Interviewer: The site includes a lysine on a target strand, offering both a positive charge and a long carbon chain to lean on. It belongs to the bacillithiol system redox-active protein YtxJ, from an Acidobacteriota bacterium, and the binder is a nanobody.

Target sequence: MTTYQEIESKTKLEELIRSTREHPLLIFKHSNSCGISNRAFDEFQKYLDTPESASVGNYVIVVQNSREASDELERLTGIRHESPQAILVNKGKAIWSDSHMALKKGLLLDALKNLSL

Starting nanobody: QVQLVESGGGLVQAGGSLRLACIASGRTSGLSYMAWFRQAPGKEREFVAAILLRAGSTYYGESVKGRFTISRDNAKNTVYLQMNRLKPEDTAVYFCAAIERALLLTPDPSDYDFWGQGTQVTVSS

Predicted complex (target, then binder):
């Protein structure tokens, strides 16, 4: 079972993005007051139960807890903010993203295939 | 499939100014940063300046800070380097470079995906 950590600041976000030279990250943007986001978050937790999820660092931005980190990720990636939204980062680059009702366990697992080049 | 073409190099006396331009063409929508590097004879490529194309944030190497200005004309897919108060030490071939989808600035030339052919800048004493 893989755990996730919350990103609560712009500084932590930038540190983590730099770390992707060595290991990729999956970042999940979550709104805890949004029904669609809550359902996608349940799917994210199912994804964390898979052995494949251990191949990346798994992180969450809860928008209500850190608007700064959410806004900075949007500014850096150029990917319009959505919640729910998932973004895969490797070697300092956003290499995959998706949002809304498509964010199910299977889609998150399929996203990891982008790491094999 | 991005092509970068530099222009504006030349010979100038110390204290003078030059403006370099780099025109990007092809599939430019994925570019995140455009940058200038320079290489003097017998030296490694040195980071000069970069601009984050989406946000317009600018970054400078320490040796040019306060003298050089990088800017972008979005409509023309062009990045400029305004070089003021030029010194003989600024003599180099200046290269335009671009990188796709980089989230954070990198001054490392090996991280850049596309390069121009370079334009010579010579500053006489």
């Amino acid at each position: 079972m893989t755990t996730y950590q919350e990103i609560e600041s712009k500084t932590k976000l930038e540190e983590l993005i730099r770390s992707t030279r060595e290991h990729p990250l999956l970042i999940f943007k979550h709104s805890n007051s949004c029904g669609i986001s809550n359902r996608a978050f349940d799917e994210f937790q199912k994804y964390l139960d898979t052995p494949e999820s251990a191949s990346v660092g798994n992180y969450v931005i809860v928008v209500q807890n850190s608007r700064e980190a959410s806004d900075e990720l949007e500014r850096l990636t150029g990917i319009r903010h959505e919640s729910p939204q998932a973004i895969l980062v490797n070697k300092g680059k956003a290499i995959w993203s998706d949002s809304h009702m498509a964010l199910k366990k299977g889609l998150l697992l399929d996203a990891l295939k982008n790491l094999s080049l | 499939q991005v092509q970068l073409v530099e222009s504006g190099g030349g010979l100038v006396q110390a204290g003078g100014s030059l403006r370099l331009a780099c025109i990007a063409s092809g599939r430019t929508s994925g570019l995140s940063y455009m940058a200038w590097f320079r290489q003097a004879p017998g030296k490694e490529r040195e980071f000069v300046a970069a601009i984050l194309l989406r946000a317009g944030s600018t970054y400078y190497g320490e040796s040019v800070k306060g003298r050089f200005t990088i800017s972008r004309d979005n409509a023309k897919n062009t990045v400029y380097l305004q070089m003021n108060r030029l010194k003989p030490e600024d003599t180099a071939v200046y290269f335009c470079a671009a990188i796709e989808r980089a989230l954070l600035l990198t001054p490392d030339p090996s991280d850049y995906d596309f390069w121009g052919q370079g334009t010579q800048v010579t500053v006489s004493s």

Numbering is sequential along each chain, with no antibody scheme. How do they meet?

Designer: All structures and binding effects here are predictions, not measurements. That lysine, target Lys93, meets the binder's Arg101 and Asp113. From CDR3, Leu103 and Leu104 lie against the surface around target Ile17 and Leu76, and Asp111 pairs with target Arg21. From CDR2, Arg54 rests on target Gly78. Each variant is compared with the reference, the best design so far.

Interviewer: What do I99T and R101E do in CDR3?

Designer: Predicted affinity decreases. Binder Ile99 grazes target Lys93 and Arg101 packs against it, whereas the variant has no reliable pose. Glutamate might seem a natural partner for lysine, but complementary charge is evidently not enough in this pair. The starting design stays.

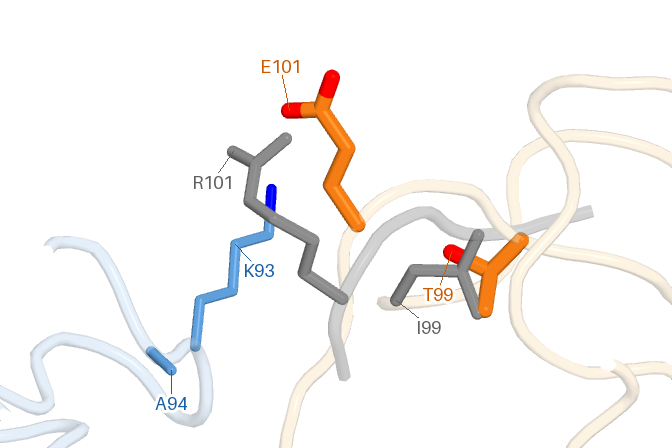
R101E and I99T near target Lys93 and Ala94, with old side chains gray, new ones orange and target residues blue. In every panel, a dashed line is a polar contact in that particular model; the text counts only contacts that most of the models share.

Interviewer: What about L103E?

Designer: It underperforms in silico. Binder Leu103 nestles among target Ile17, Leu76, Thr77, Val89, Gly92, Lys93 and Ala94, and its backbone hydrogen-bonds to that of Gly92. With glutamate, the placement is uncertain. Burying a charge in this largely nonpolar pocket probably costs too much.

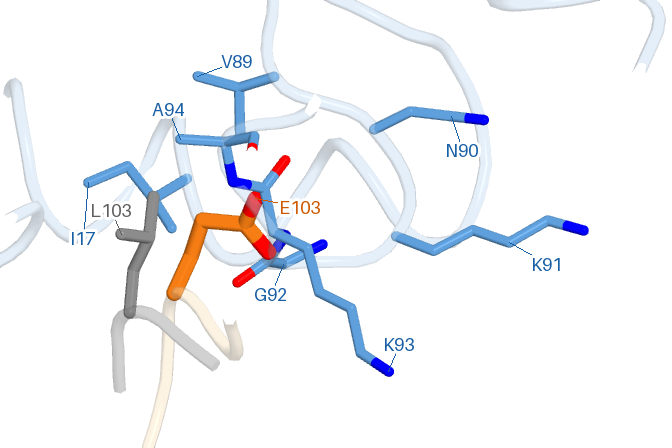
L103E, laid onto the earlier design's pose, near target Ile17, Val89 and Gly92.

Interviewer: And L52V in CDR2 with D111N in CDR3?

Designer: Predicted binding is reduced, with no dependable pose. In the reference, binder Leu52 only brushes target Arg75, while Asp111 forms a salt bridge with target Arg21. Asparagine keeps the shape but removes the charge, a plausible cause, although the valine may contribute too.

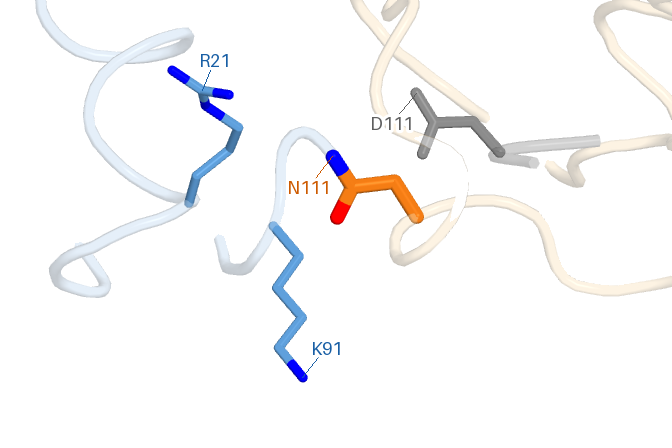
D111N beside target Arg21 and Lys91.

Interviewer: How do L52H, R54N and R101L fare together?

Designer: Predicted affinity increases, and this becomes the reference. Binder His52 packs on target Leu76 and hydrogen-bonds to its backbone, which a leucine side chain cannot do. Asn54 keeps the contact with target Gly78. Binder Leu101 still leans on target Lys93 and adds a backbone hydrogen bond with Ala94, though Leu103 stops packing on Gly92. Shedding two arginines near a positively charged surface may also help, but no single replacement can take the credit.

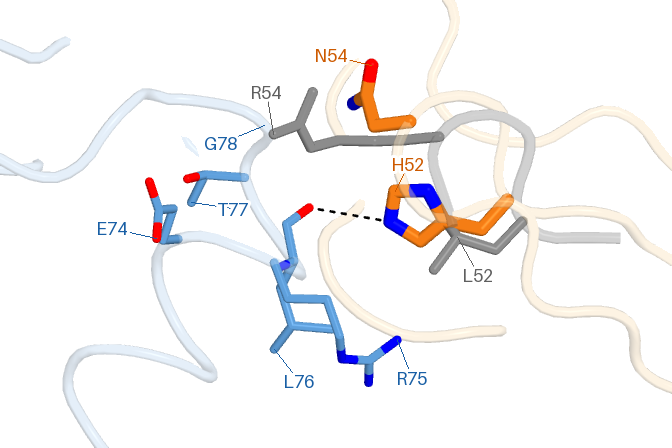
R54N and L52H beside the target stretch from Glu74 to Gly78.

Interviewer: What happens with L101N and L104A?

Designer: Predicted affinity is much lower, and the binder finds no settled position. Its Leu104 normally covers target Glu14, Ile17, Arg18 and Leu76, a helical surface that alanine is probably too short to fill. Meanwhile, asparagine at 101 puts a polar group where leucine meets the carbon chain of target Lys93. Either could be responsible.

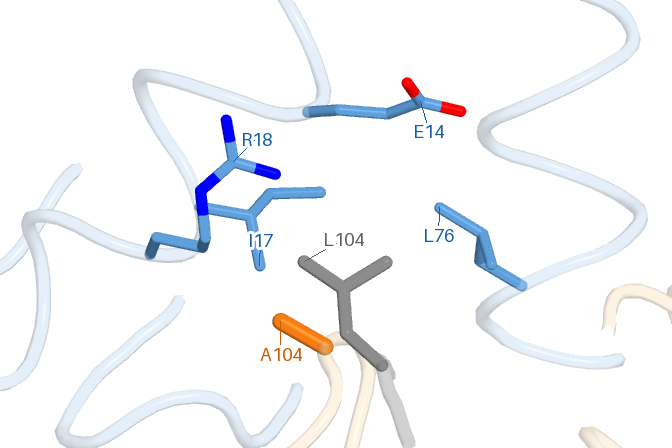
L104A facing target Glu14, Ile17, Arg18 and Leu76.

Interviewer: What does A102L do alone?

Designer: It outperforms the reference in silico and replaces it. Binder Ala102 hardly reaches target Gly92 and Lys93, whereas leucine packs against Gly92. Glycine has no side chain, so it likely leaves a patch of backbone that a larger nonpolar group can cover.

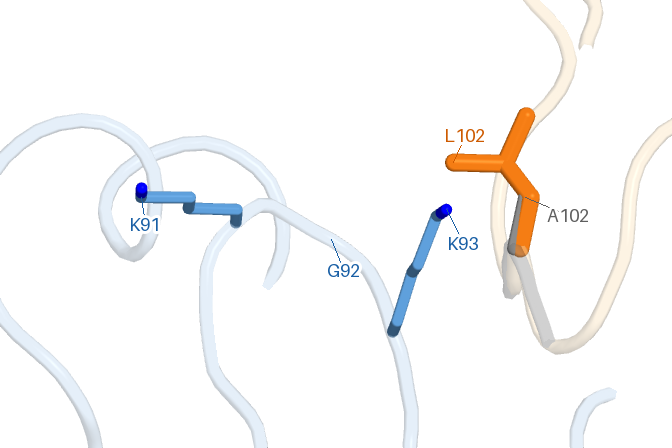
A102L beside target Lys91, Gly92 and Lys93.

Interviewer: Take H52V, A55N and D111N.

Designer: This variant scores far below the reference and has no trustworthy pose. Valine cannot make the side-chain hydrogen bond from binder His52 to target Leu76, and asparagine enlarges Ala55, which sits against target Arg75. Binder Asp111 only skims target Arg21 in this reference, so I suspect the CDR2 replacements, without being able to isolate them.

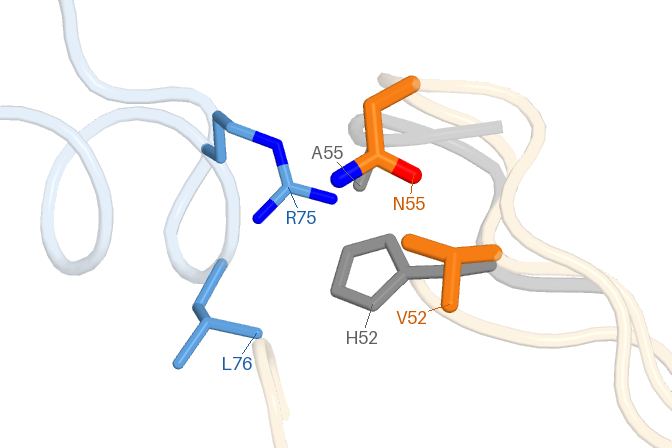
H52V and A55N, laid onto the earlier design's pose, near target Arg75 and Leu76.

Interviewer: And L101I, swapping one isomer for another?

Designer: Predicted affinity decreases sharply. Binder Leu101 packs on target Lys93 and bonds to the Ala94 backbone, but isoleucine yields no convincing complex. It is about as hydrophobic, so shape is the likelier issue: branching next to the backbone may crowd the place where the two chains meet.

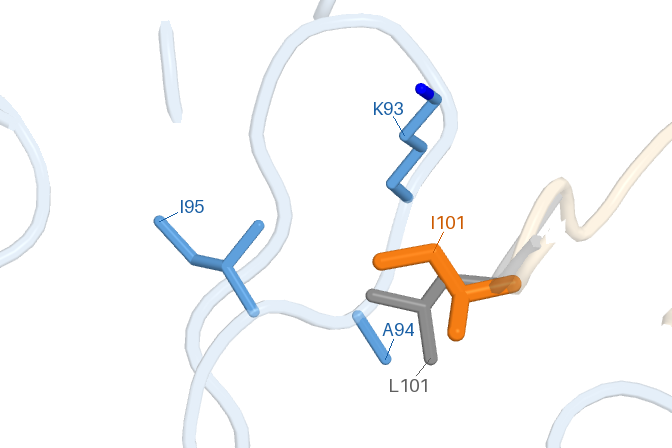
L101I beside target Lys93, Ala94 and Ile95.

Interviewer: What comes of N54Q, A55Y and L104V?

Designer: Predicted binding is greatly reduced, and the pose becomes unreliable. Binder Asn54 lightly touches the target from Arg75 to Gly78, and Ala55 rests on Arg75, so larger residues may not fit. Valine also shortens the reach of binder position 104 toward target Ile17 and Leu76. These effects can't be separated.

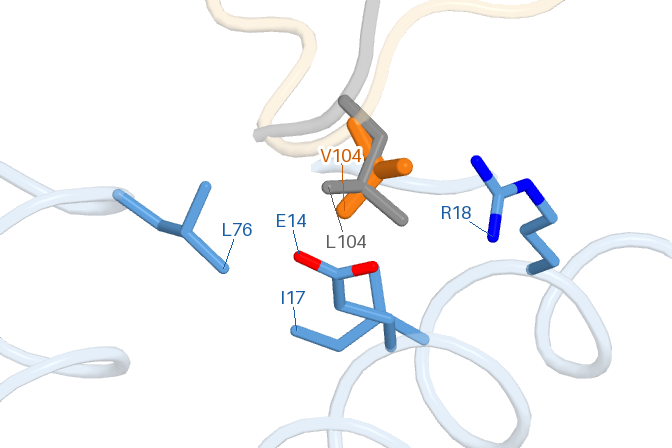
L104V facing target Glu14, Ile17, Arg18 and Leu76.

Interviewer: How about L101S with D113Y?

Designer: Predicted affinity is lower, though a pose survives. Binder Ser101 retains both the packing on target Lys93 and the backbone bond to Ala94, so those contacts don't require leucine. Tyr113 gives up the aspartate's salt bridge to Lys93 and makes no stable contact instead, which may explain the decline. Binder Leu103 also trades packing on target Ala94 for Lys93.

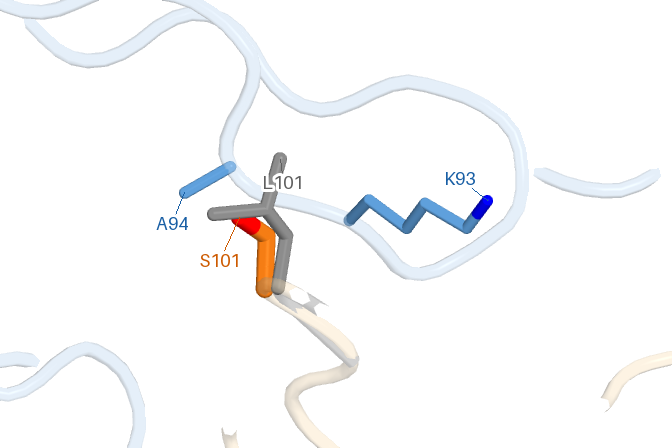
L101S beside target Lys93 and Ala94.

Interviewer: What is the effect of L102S?

Designer: It underperforms in silico by a wide margin. Binder Leu102 covers target Gly92, and with serine no clear binding position emerges. A small polar side chain presumably cannot provide that nonpolar cover.

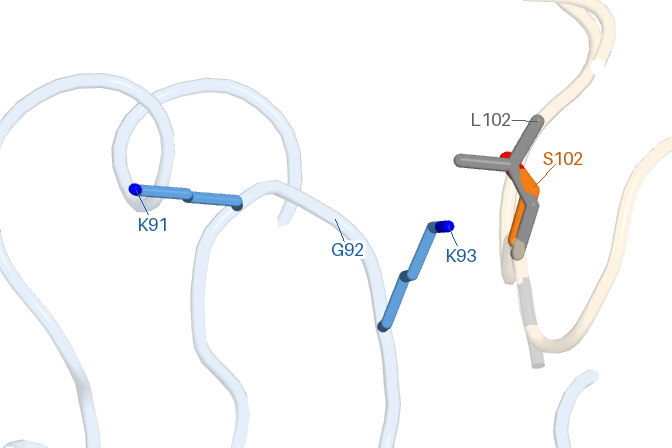
L102S near target Lys91, Gly92 and Lys93.

Interviewer: And L103F?

Designer: Predicted affinity falls steeply, leaving no credible pose. Binder Leu103 fits among target Ile17, Leu76, Thr77, Val89 and Ala94 while bonding to the Gly92 backbone. Phenylalanine is suitably nonpolar, but its rigid ring may be too large. Taken with the glutamate result, this suggests the pocket selects for both shape and chemistry.

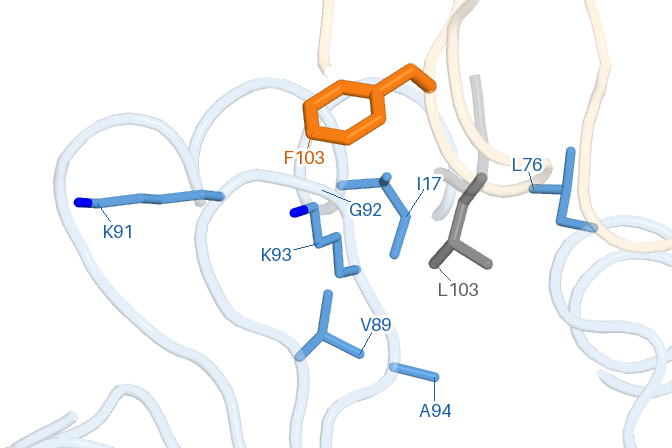
L103F among target residues including Ile17, Leu76, Val89 and Ala94.

Interviewer: What does L102G give?

Designer: Much lower predicted affinity, with the placement in doubt. Glycine removes the binder side chain that lies on target Gly92. It may also loosen CDR3 between residues 101 and 103, whose backbones both bond to the target.

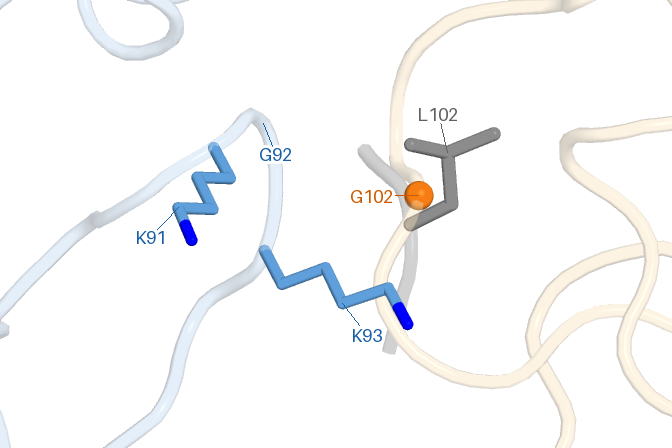
L102G, laid onto the earlier design's pose, near target Lys91, Gly92 and Lys93.

Interviewer: Suppose L103F is paired with S57Q in CDR2.

Designer: The pair scores far below the reference, without a reliable pose. Binder Ser57 hydrogen-bonds to target Arg75, and the longer glutamine might disturb that. But replacing the pocket-filling Leu103 with phenylalanine causes a large drop alone, so this says little about position 57.

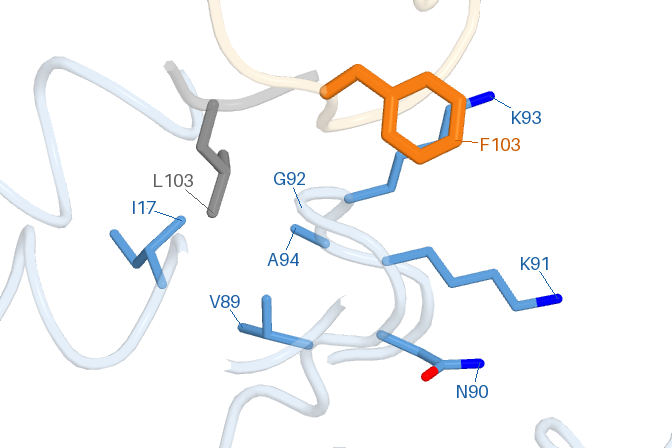
L103F, laid onto the earlier design's pose, near target Ile17, Val89 and Ala94.

Interviewer: What about Y33I in CDR1 with E100V in CDR3?

Designer: Predicted binding is improved, making this the reference. Binder residue 33 has no lasting target contact before or after. Glu100 only grazes target Lys93, while Val100 hydrogen-bonds to it through its own backbone. Elsewhere, binder Asn54 gains a hydrogen bond to the target Leu76 backbone, and Leu102 takes up packing on Lys93 as Ile99 loses it. The loops may be settling differently, through either replacement or both.

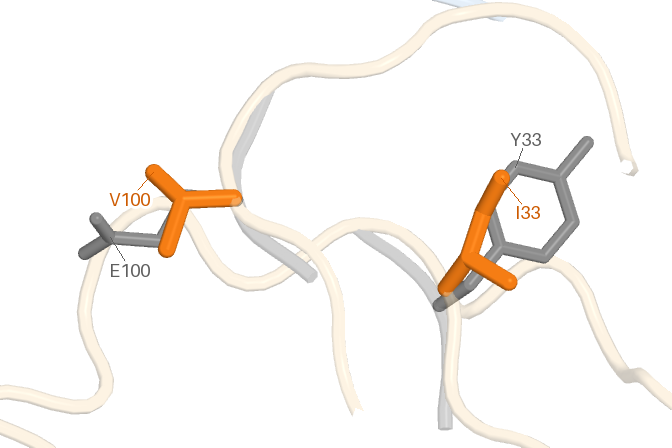
E100V and Y33I, with no target residue close enough to be drawn.

Interviewer: How do H52Q, A55D and L104W do?

Designer: Predicted affinity decreases greatly, and no pose is dependable. Glutamine can donate a hydrogen bond, but may not reproduce the fit of binder His52 against target Leu76. Aspartate puts a charge where Ala55 packs on target Arg75, and tryptophan may overfill the space Leu104 occupies by target Ile17 and Arg18. Any of them could matter.

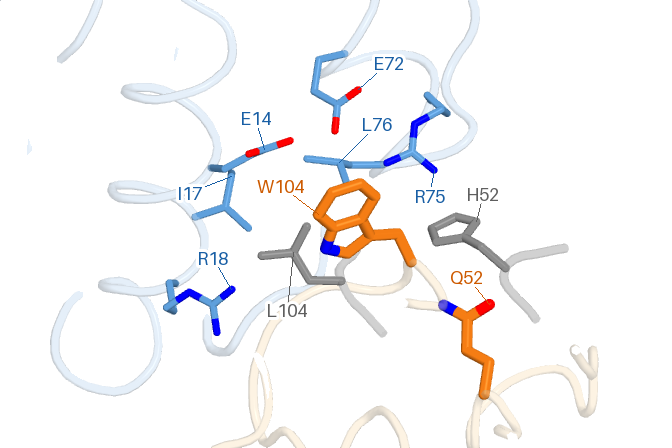
L104W and H52Q near target Glu14, Ile17, Arg18, Arg75 and Leu76.

Interviewer: And L101S with L102K?

Designer: Predicted binding is strongly reduced, with no firm placement. Both binder leucines pack on target Lys93, and Leu102 also covers Gly92. Serine at 101 keeps its contacts in the earlier variant, so suspicion falls on the new lysine, which could be repelled by target Lys91 and Lys93. That remains an inference.

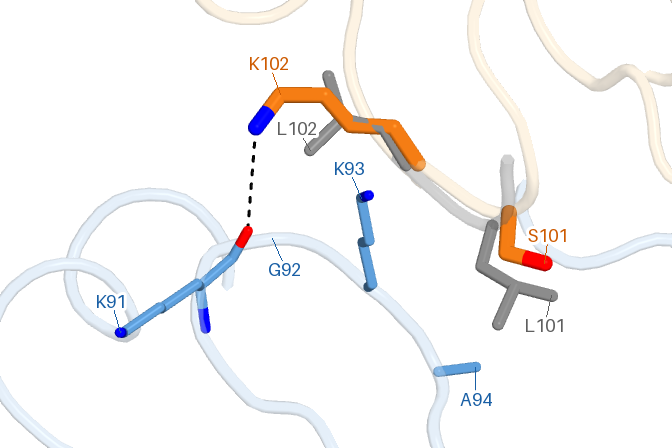
L102K and L101S beside the target stretch from Lys91 to Ala94.

Interviewer: What does L103F do on the current reference?

Designer: It again underperforms heavily in silico. Binder Leu103 still occupies the pocket around target Ile17, Leu76 and Val89, and phenylalanine again gives no convincing pose. The replacements at 33 and 100 apparently make no room for the ring.

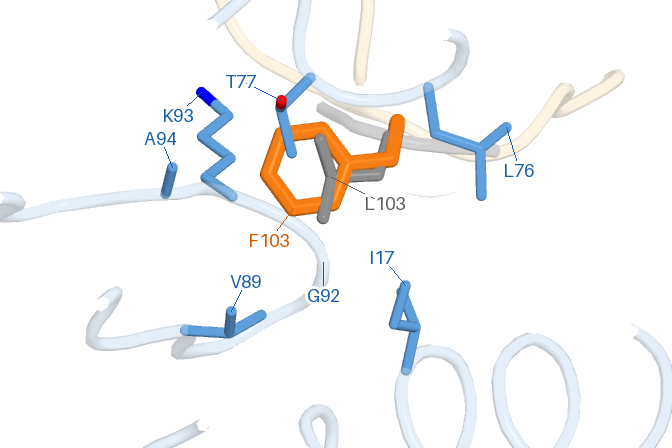
L103F among target residues including Ile17, Leu76, Thr77, Val89 and Ala94.

Interviewer: Which design comes out best overall?

Designer: The one carrying Y33I, L52H, R54N, E100V, R101L and A102L. Its predicted affinity is far higher than the starting design's, though the modelled interface is only moderately confident.

Final nanobody: QVQLVESGGGLVQAGGSLRLACIASGRTSGLSIMAWFRQAPGKEREFVAAIHLNAGSTYYGESVKGRFTISRDNAKNTVYLQMNRLKPEDTAVYFCAAIVLLLLLTPDPSDYDFWGQGTQVTVSS

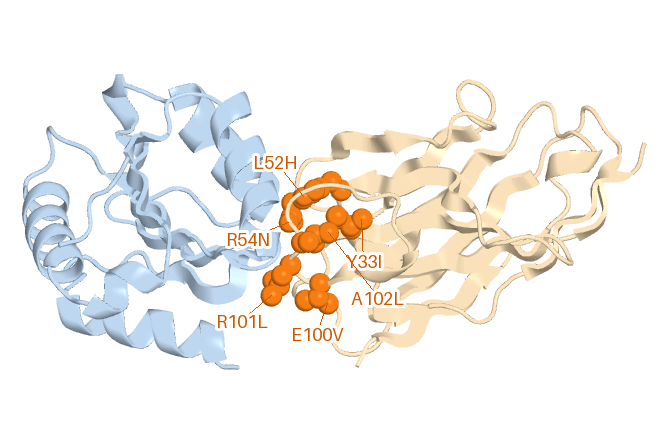
The whole final complex, with the target pale blue, the binder pale orange and side chains that differ from the start as orange spheres.

Interviewer: So what does this target want from a binder?

Designer: The predictions favor a run of CDR3 leucines held by backbone hydrogen bonds to target Gly92 and Ala94. Binder Leu103 fills the pocket, Leu102 covers target Gly92 and Lys93, Leu101 leans on Lys93, and Leu104 lies against the helices at target Ile17 and Leu76. Around them, the favored design has Asp111 and Asp113 pairing with target Arg21 and Lys93, His52 and Asn54 bonding to the target Leu76 backbone, and a small Ala55 against target Arg75. Support for these flanking residues and for Leu104 is less direct, since they only change in combinations.

The clearest things to avoid in the binder are glutamate or phenylalanine at 103, serine or glycine at 102, and isoleucine at 101. In these models, the site wants nonpolar side chains of the right shape at its centre, with hydrogen-bonding and acidic groups around the rim.